Client: How does a small protein cover a site that mixes an open strand edge, an aromatic loop and charges of both signs? My target is bacterial TsaE, a tRNA threonylcarbamoyladenosine biosynthesis protein.

Its sequence: MRRVFTTTSPEETLALGERIGSLLDGGEIILLNGELGAGKTLLARGIVQGMWPAPQTRVVSPSFTLVNIYNARLDIIHVDLYRLDSEEIAHLGLEDYMDRDHVLIVEWAERACGFFRGATVDVVITHAGESSRDILISTGLPRMEALAG

My starting 80-residue minibinder: PSEELRQELTRLALEFLDKSLREEGYTEIEFLEVVASQPKPEMAIVSVRGIVDGVELIYTFLLRKKGDKWVVDDPRDYPH

Predicted starting complex, target first:
Amino acid sequence: MRRVFTTTSPEETLALGERIGSLLDGGEIILLNGELGAGKTLLARGIVQGMWPAPQTRVVSPSFTLVNIYNARLDIIHVDLYRLDSEEIAHLGLEDYMDRDHVLIVEWAERACGFFRGATVDVVITHAGESSRDILISTGLPRMEALAG
Amino acid sequence: PSEELRQELTRLALEFLDKSLREEGYTEIEFLEVVASQPKPEMAIVSVRGIVDGVELIYTFLLRKKGDKWVVDDPRDYPH
């Protein structure tokens, strides 16, 4: 799949994230790229919420941490690489989470070009207007075809 | 890191986490385990396992040495 989804509000971006999260089966690596303020963190929050829909287990994706690990129906590792260089990234041990028991959500993934391999979902968020975003999703994972339908 | 530094890094991370969670409206906060490592002389990583409003999570922080002081490298101080 290679498809552009247009959102016109933060709520729509969050909802798209929830749809993505509901489709994840384990081993996916979600690579979020885009300019500052494009909505990467909001989309990531949606993805976590879609993997953890029960109200009593709802989790806020905190903006004040480097890495978060959520024990939802799958273990979710959420990381923002913005302020790290390649040596610092290597000390995070993220390769230990690149397996079928985990889902990785990586903001600013271009900081680690070539590090992430396997069941990737490439996401590029661009501004399409004041409240609007174009969200390009590219992946070879068959399960993600449901986003287009 | 030395035991003295490990204790300081732990204190800084726990104080930062507690304050930040309360600012976001969480009220039932229990810290279970803290692991600190120092991969470089001016860089430390602290992971905190806790229960926050009934949910068990692991929070990981980057700390940097600025001059003679260690500070939590707060992502909120950077553009998003």
């Amino acid at each position: 799949m290679r498809r552009v989804f247009t959102t016109t509000s933060p709520e729509e971006t969050l909802a798209l994230g929830e749809r993505i999260g509901s489709l994840l089966d384990g081993g996916e690596i979600i690579l979020l790229n885009g300019e500052l303020g494009a909505g990467k963190t909001l989309l990531a929050r949606g993805i976590v919420q879609g993997m953890w829909p029960a109200p009593q287990t709802r989790v806020v994706s905190p903006s004040f941490t480097l890495v978060n690990i959520y024990n939802a129906r799958l273990d979710i590792i959420h990381v923002d690489l913005y302020r790290l260089d390649s040596e610092e990234i290597a000390h995070l041990g993220l390769e230990d989470y690149m397996d079928r028991d985990h889902v990785l959500i990586v903001e600013w993934a271009e900081r680690a070009c070539g590090f992430f391999r396997g069941a990737t979902v490439d996401v590029v968020i661009t501004h399409a207007g004041e409240s609007s975003r174009d969200i390009l999703i590219s992946t070879g994972l068959p399960r993600m075809e449901a986003l287009a339908g | 890191p030395s035991e003295e530094l490990r204790q300081e890094l732990t204190r800084l991370a726990l104080e930062f986490l507690d304050k930040s969670l309360r600012e976001e409206g969480y009220t039932e906060i229990e810290f279970l385990e803290v692991v600190a490592s120092q991969p470089k002389p001016e860089m430390a990583i602290v992971s905190v396992r806790g229960i926050v409003d009934g949910v068990e999570l692991i929070y990981t922080f980057l700390l940097r040495k600025k001059g003679d002081k260690w500070v939590v490298d707060d992502p909120r101080d950077y553009p998003h």

Consultant: The binder's third strand pairs with target L66, V67 and I69, its helix rests against target F64, and salt bridges reach target R83, E87 and E88. Every structure and outcome here comes from computation, not measurement.

Client: What does the binder swap P79H do to binding?

Consultant: Nothing notable; predicted binding holds steady. Histidine lies against target L36 and Y82, as the loop proline does, though binder D73 loses a backbone hydrogen bond to target R83. The start remains the current lead.

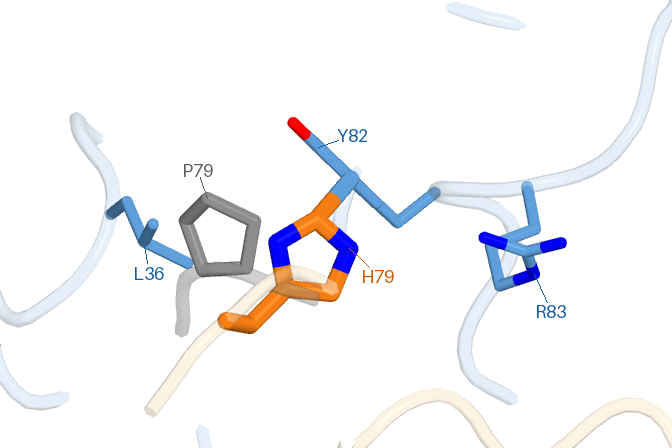
P79H beside target L36, Y82 and R83, with the old side chain gray, the new one orange and target residues blue. These views use one predicted model apiece and draw its polar contacts as dashes; only those that persist from model to model count as bonds in the text.

Client: After E56Q, does the binder attach better?

Consultant: No, about as before in the model. This third-strand glutamate only grazes target N71, and glutamine finds no lasting partner, so the charge seems unimportant. The swap is dropped.

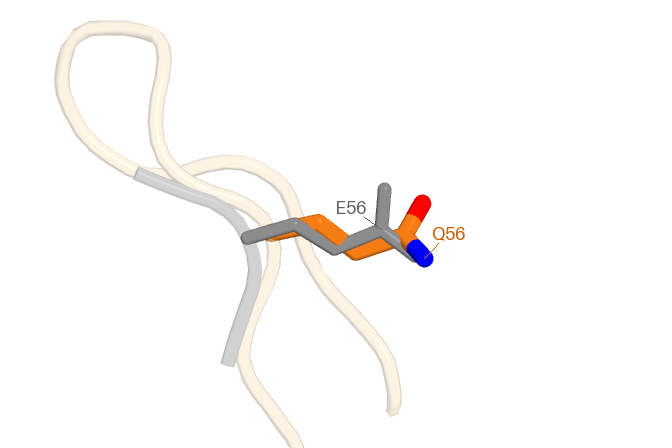
E56Q, with no target residue near enough to draw.

Client: What's the binding outcome of K40L?

Consultant: A predicted improvement, making this the current lead. The loop trades a salt bridge with target E87 for packing against target E87, E88 and H91. Even charged residues offer nonpolar surface, and covering it may be worth more than an exposed ion pair.

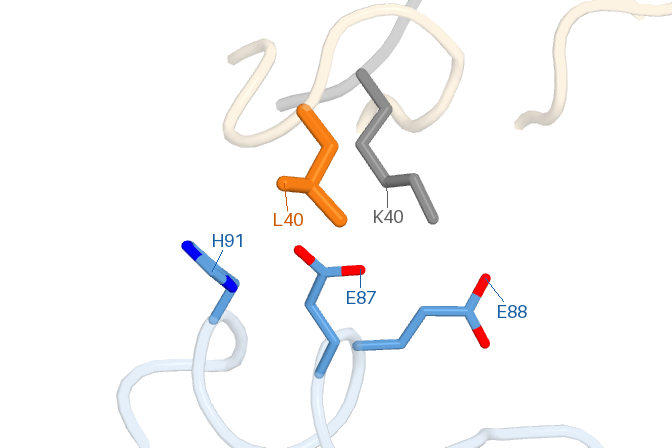
K40L beside target E87, E88 and H91.

Client: Should I expect I58L, L62E and R76L together to boost binding?

Consultant: No, expect a steep decline. In the current lead, strand residues I58 and L62 touch target I69 and L66 respectively, while loop residue R76 meets target S63 and F64. The variant cannot be placed reliably and is discarded. A charge beside target L66 could be costly, but no swap is isolated.

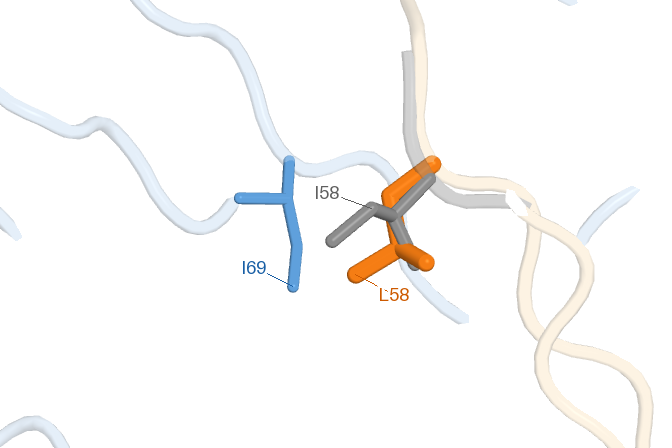
I58L beside target I69, with the variant laid onto the earlier design's pose.

Client: Is binding enhanced by I45L?

Consultant: Yes, greatly in the prediction, and it becomes the current lead. Both side chains reach from the second strand to target L92. Leucine branches farther from the backbone and may fit better, but the contacts don't explain so large a gain.

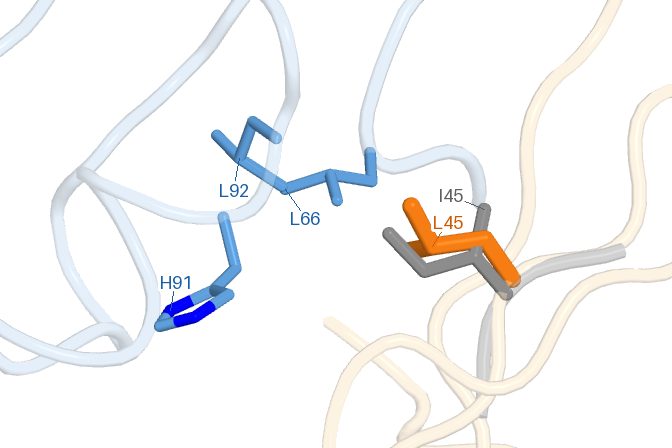
I45L beside target L66, H91 and L92.

Client: What does Y59D do to binding?

Consultant: Predicted binding holds steady, so tyrosine stays. On the third strand, aspartate still touches target T65, loses target P62 and hydrogen-bonds to target N68. The new bond may offset packing lost here and elsewhere.

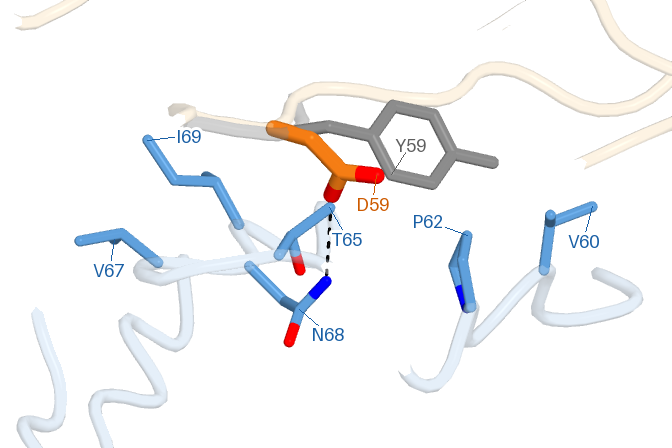
Y59D beside target P62, T65 and N68.

Client: Does the binder attach better after L21F?

Consultant: No, modelled attachment is about the same. The larger helix side chain keeps target F64 and also reaches target P62, so an added contact need not pay. Leucine stays.

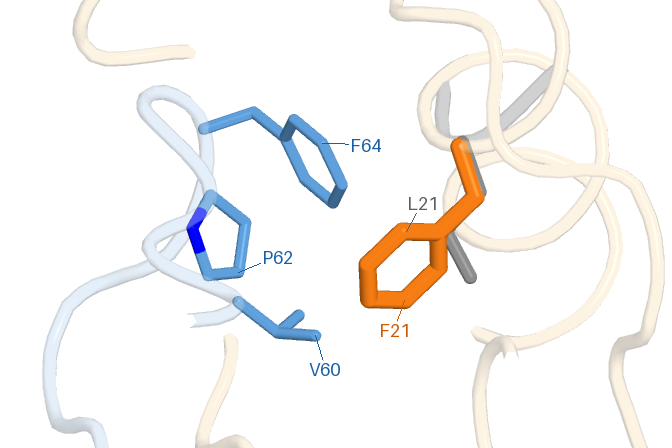
L21F beside target V60, P62 and F64.

Client: What's the outcome of R64E?

Consultant: A reduction in predicted binding, so arginine stays. From the third strand, it forms a salt bridge with target E88 and hydrogen-bonds to the backbone of target R83. Glutamate pairs with that target arginine's side chain instead, but sits near target E88. Repulsion and the lost backbone bond probably outweigh the new bridge.

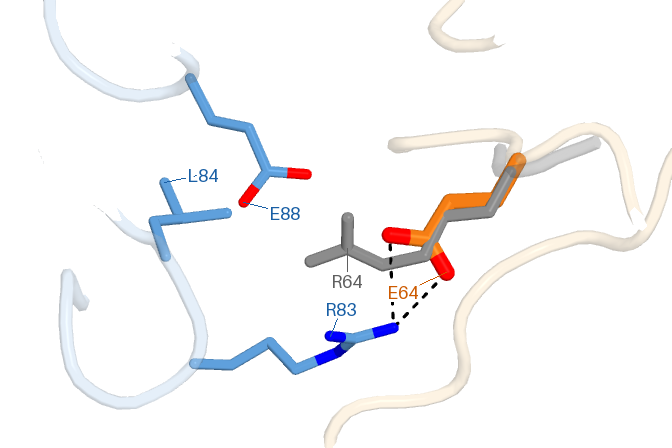
R64E beside target R83, L84 and E88.

Client: Should I expect S20R to boost binding?

Consultant: No, expect no change. Either helix residue rests against target F64, while binder R76 loses its contact with that ring. The longer side chain apparently brings no net benefit, and serine stays.

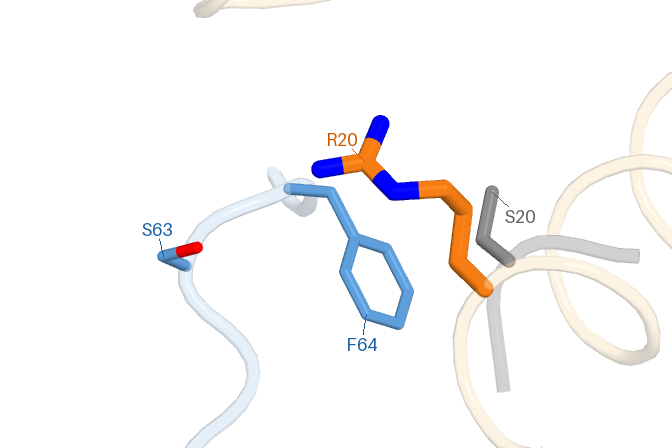
S20R beside target S63 and F64.

Client: Is binding enhanced by D74L?

Consultant: No, it is predicted to diminish. The loop aspartate only brushes target F64, whereas leucine settles against it. However, binder L21 and E24 lose that ring, and E24 loses its hydrogen bond to target S63. Leucine may crowd out the helix, and is not kept.

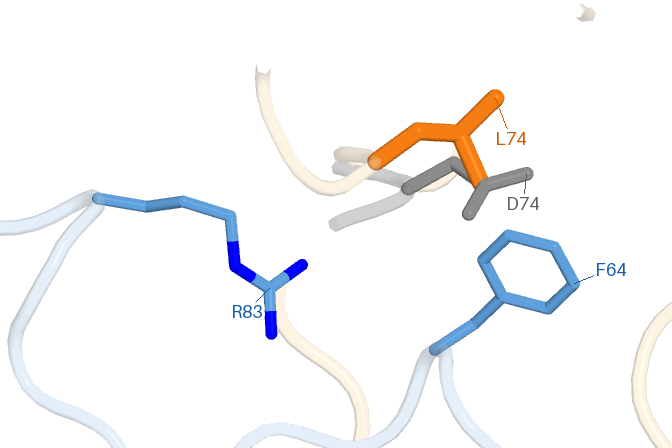
D74L beside target F64 and R83.

Client: What do D53E, T60I and F61Y do together?

Consultant: They strengthen predicted binding, and all enter the current lead. Loop position 53 has no stable target contact either way. On the third strand, I60 preserves the backbone pairing with target L66 and V67. Y61 keeps target F64 and T65 and adds a hydrogen bond to the backbone of target S63. Binder L17 and L21 shift from target F64 to target P62. The added hydroxyl may help, but the credit belongs to the set.

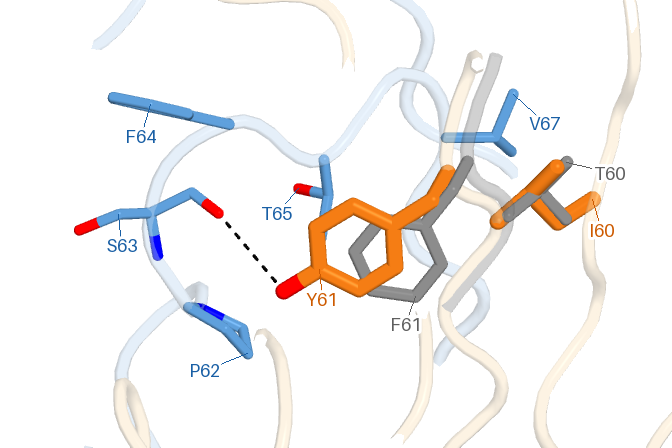
T60I and F61Y beside target S63, F64, T65 and V67.

Client: After P79Y, does the binder attach better?

Consultant: No, about as before by prediction. The loop exchanges a backbone hydrogen bond to target Y82 for packing against target L36 and Y82, seemingly an even trade. Proline stays.

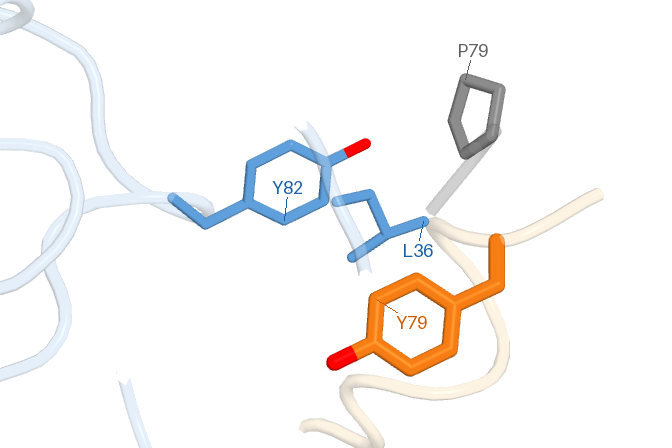
P79Y beside target L36 and Y82.

Client: What's the binding outcome of Y59M?

Consultant: A computed improvement, and it becomes the current lead. Methionine touches target P62 and T65, as tyrosine does. Binder E24 gains hydrogen bonds to target S63, while binder S20 and Y61 lose theirs. Perhaps a flexible side chain lets the helix resettle while preserving packing that aspartate gives up.

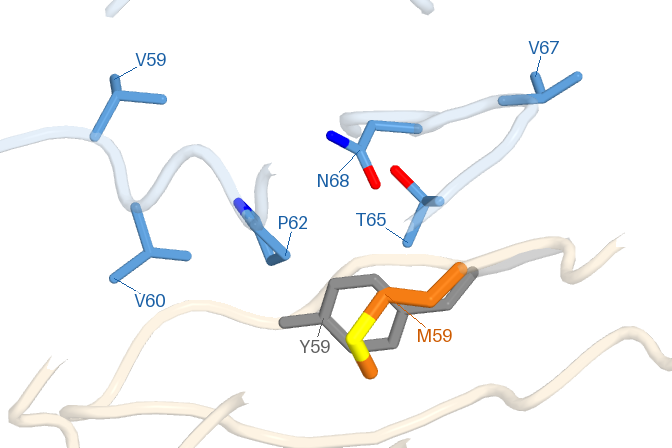
Y59M beside target P62, T65 and N68.

Client: Should I expect Y26H to boost binding?

Consultant: No, expect no real shift. This loop position still meets target V60 but loses its hydrogen bond to the backbone of target S61, suggesting that bond is dispensable. Tyrosine stays.

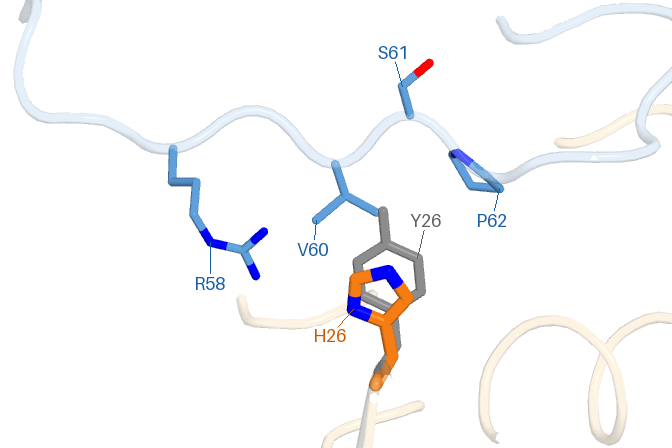
Y26H beside target R58, V60, S61 and P62.

Client: Is binding enhanced by the variant with L40Y, I58M and P79F?

Consultant: No, it is sharply diminished in the prediction, and none is kept. Y40 still lies against target E88 and H91, adding hydrogen bonds to that histidine and the backbone of target E87. M58 retains the pairing and packing with target I69. F79 engages target L36, which proline only skims, while binder H80 loses it and binder R76 loses target F64. These contacts neither explain the size of the drop nor single out a swap.

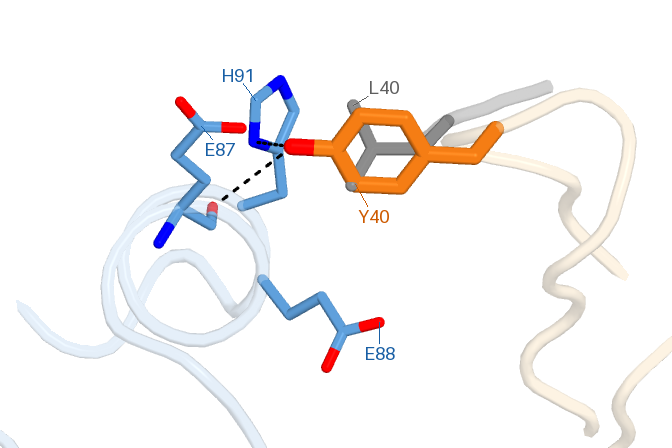
L40Y beside target E87, E88 and H91.

Client: What does P75L do to binding?

Consultant: It weakens predicted binding, so proline stays. Leucine keeps target F64 and R83 and adds target D80, while binder H80 loses target L36. The contacts offer no clear cause; proline's rigid ring may help shape this loop.

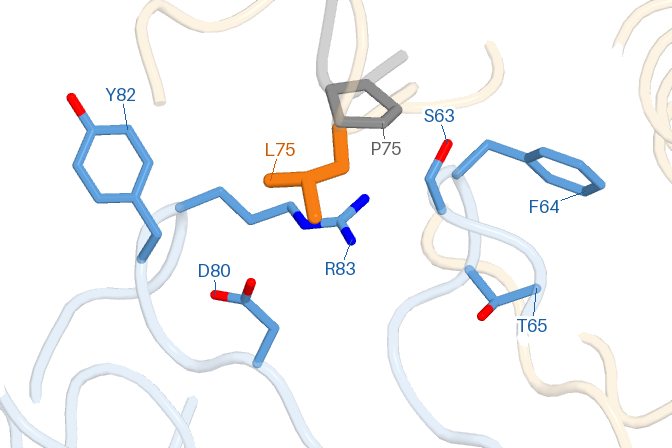
P75L beside target F64, D80 and R83.

Client: Which design ranks best overall?

Consultant: The one carrying K40L, I45L, D53E, Y59M, T60I and F61Y. Its interface is confidently modelled, and its predicted binding is far better than the start's.

Its sequence: PSEELRQELTRLALEFLDKSLREEGYTEIEFLEVVASQPLPEMALVSVRGIVEGVELIMIYLLRKKGDKWVVDDPRDYPH

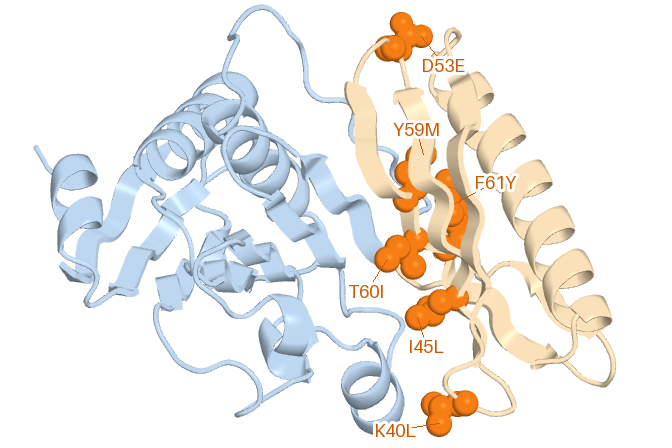
The whole final complex, with the target pale blue, the binder pale orange and side chains that differ from the start as orange spheres.

Client: What does this target want from a binder?

Consultant: The predictions favor a strand whose backbone at positions 58 and 60 pairs with target L66, V67 and I69, supported by well-fitted nonpolar side chains. Leucine at 45, against target L92, gives the largest gain. Leucine at 40 suits target E87, E88 and H91, and methionine at 59 suits target P62 and T65. Binder F16, Y61 and P75 surround target F64, E24 hydrogen-bonds to target S63, and R64 and D73 supply opposite charges for target E88 and R83 respectively.

They argue against glutamate at 64 and leucine at 74 or 75. Both variants that alter I58 fare much worse, though each carries other swaps. The single swaps at 20, 21, 26, 56 and 79 make little difference, and extra contacts alone are a poor guide to predicted binding.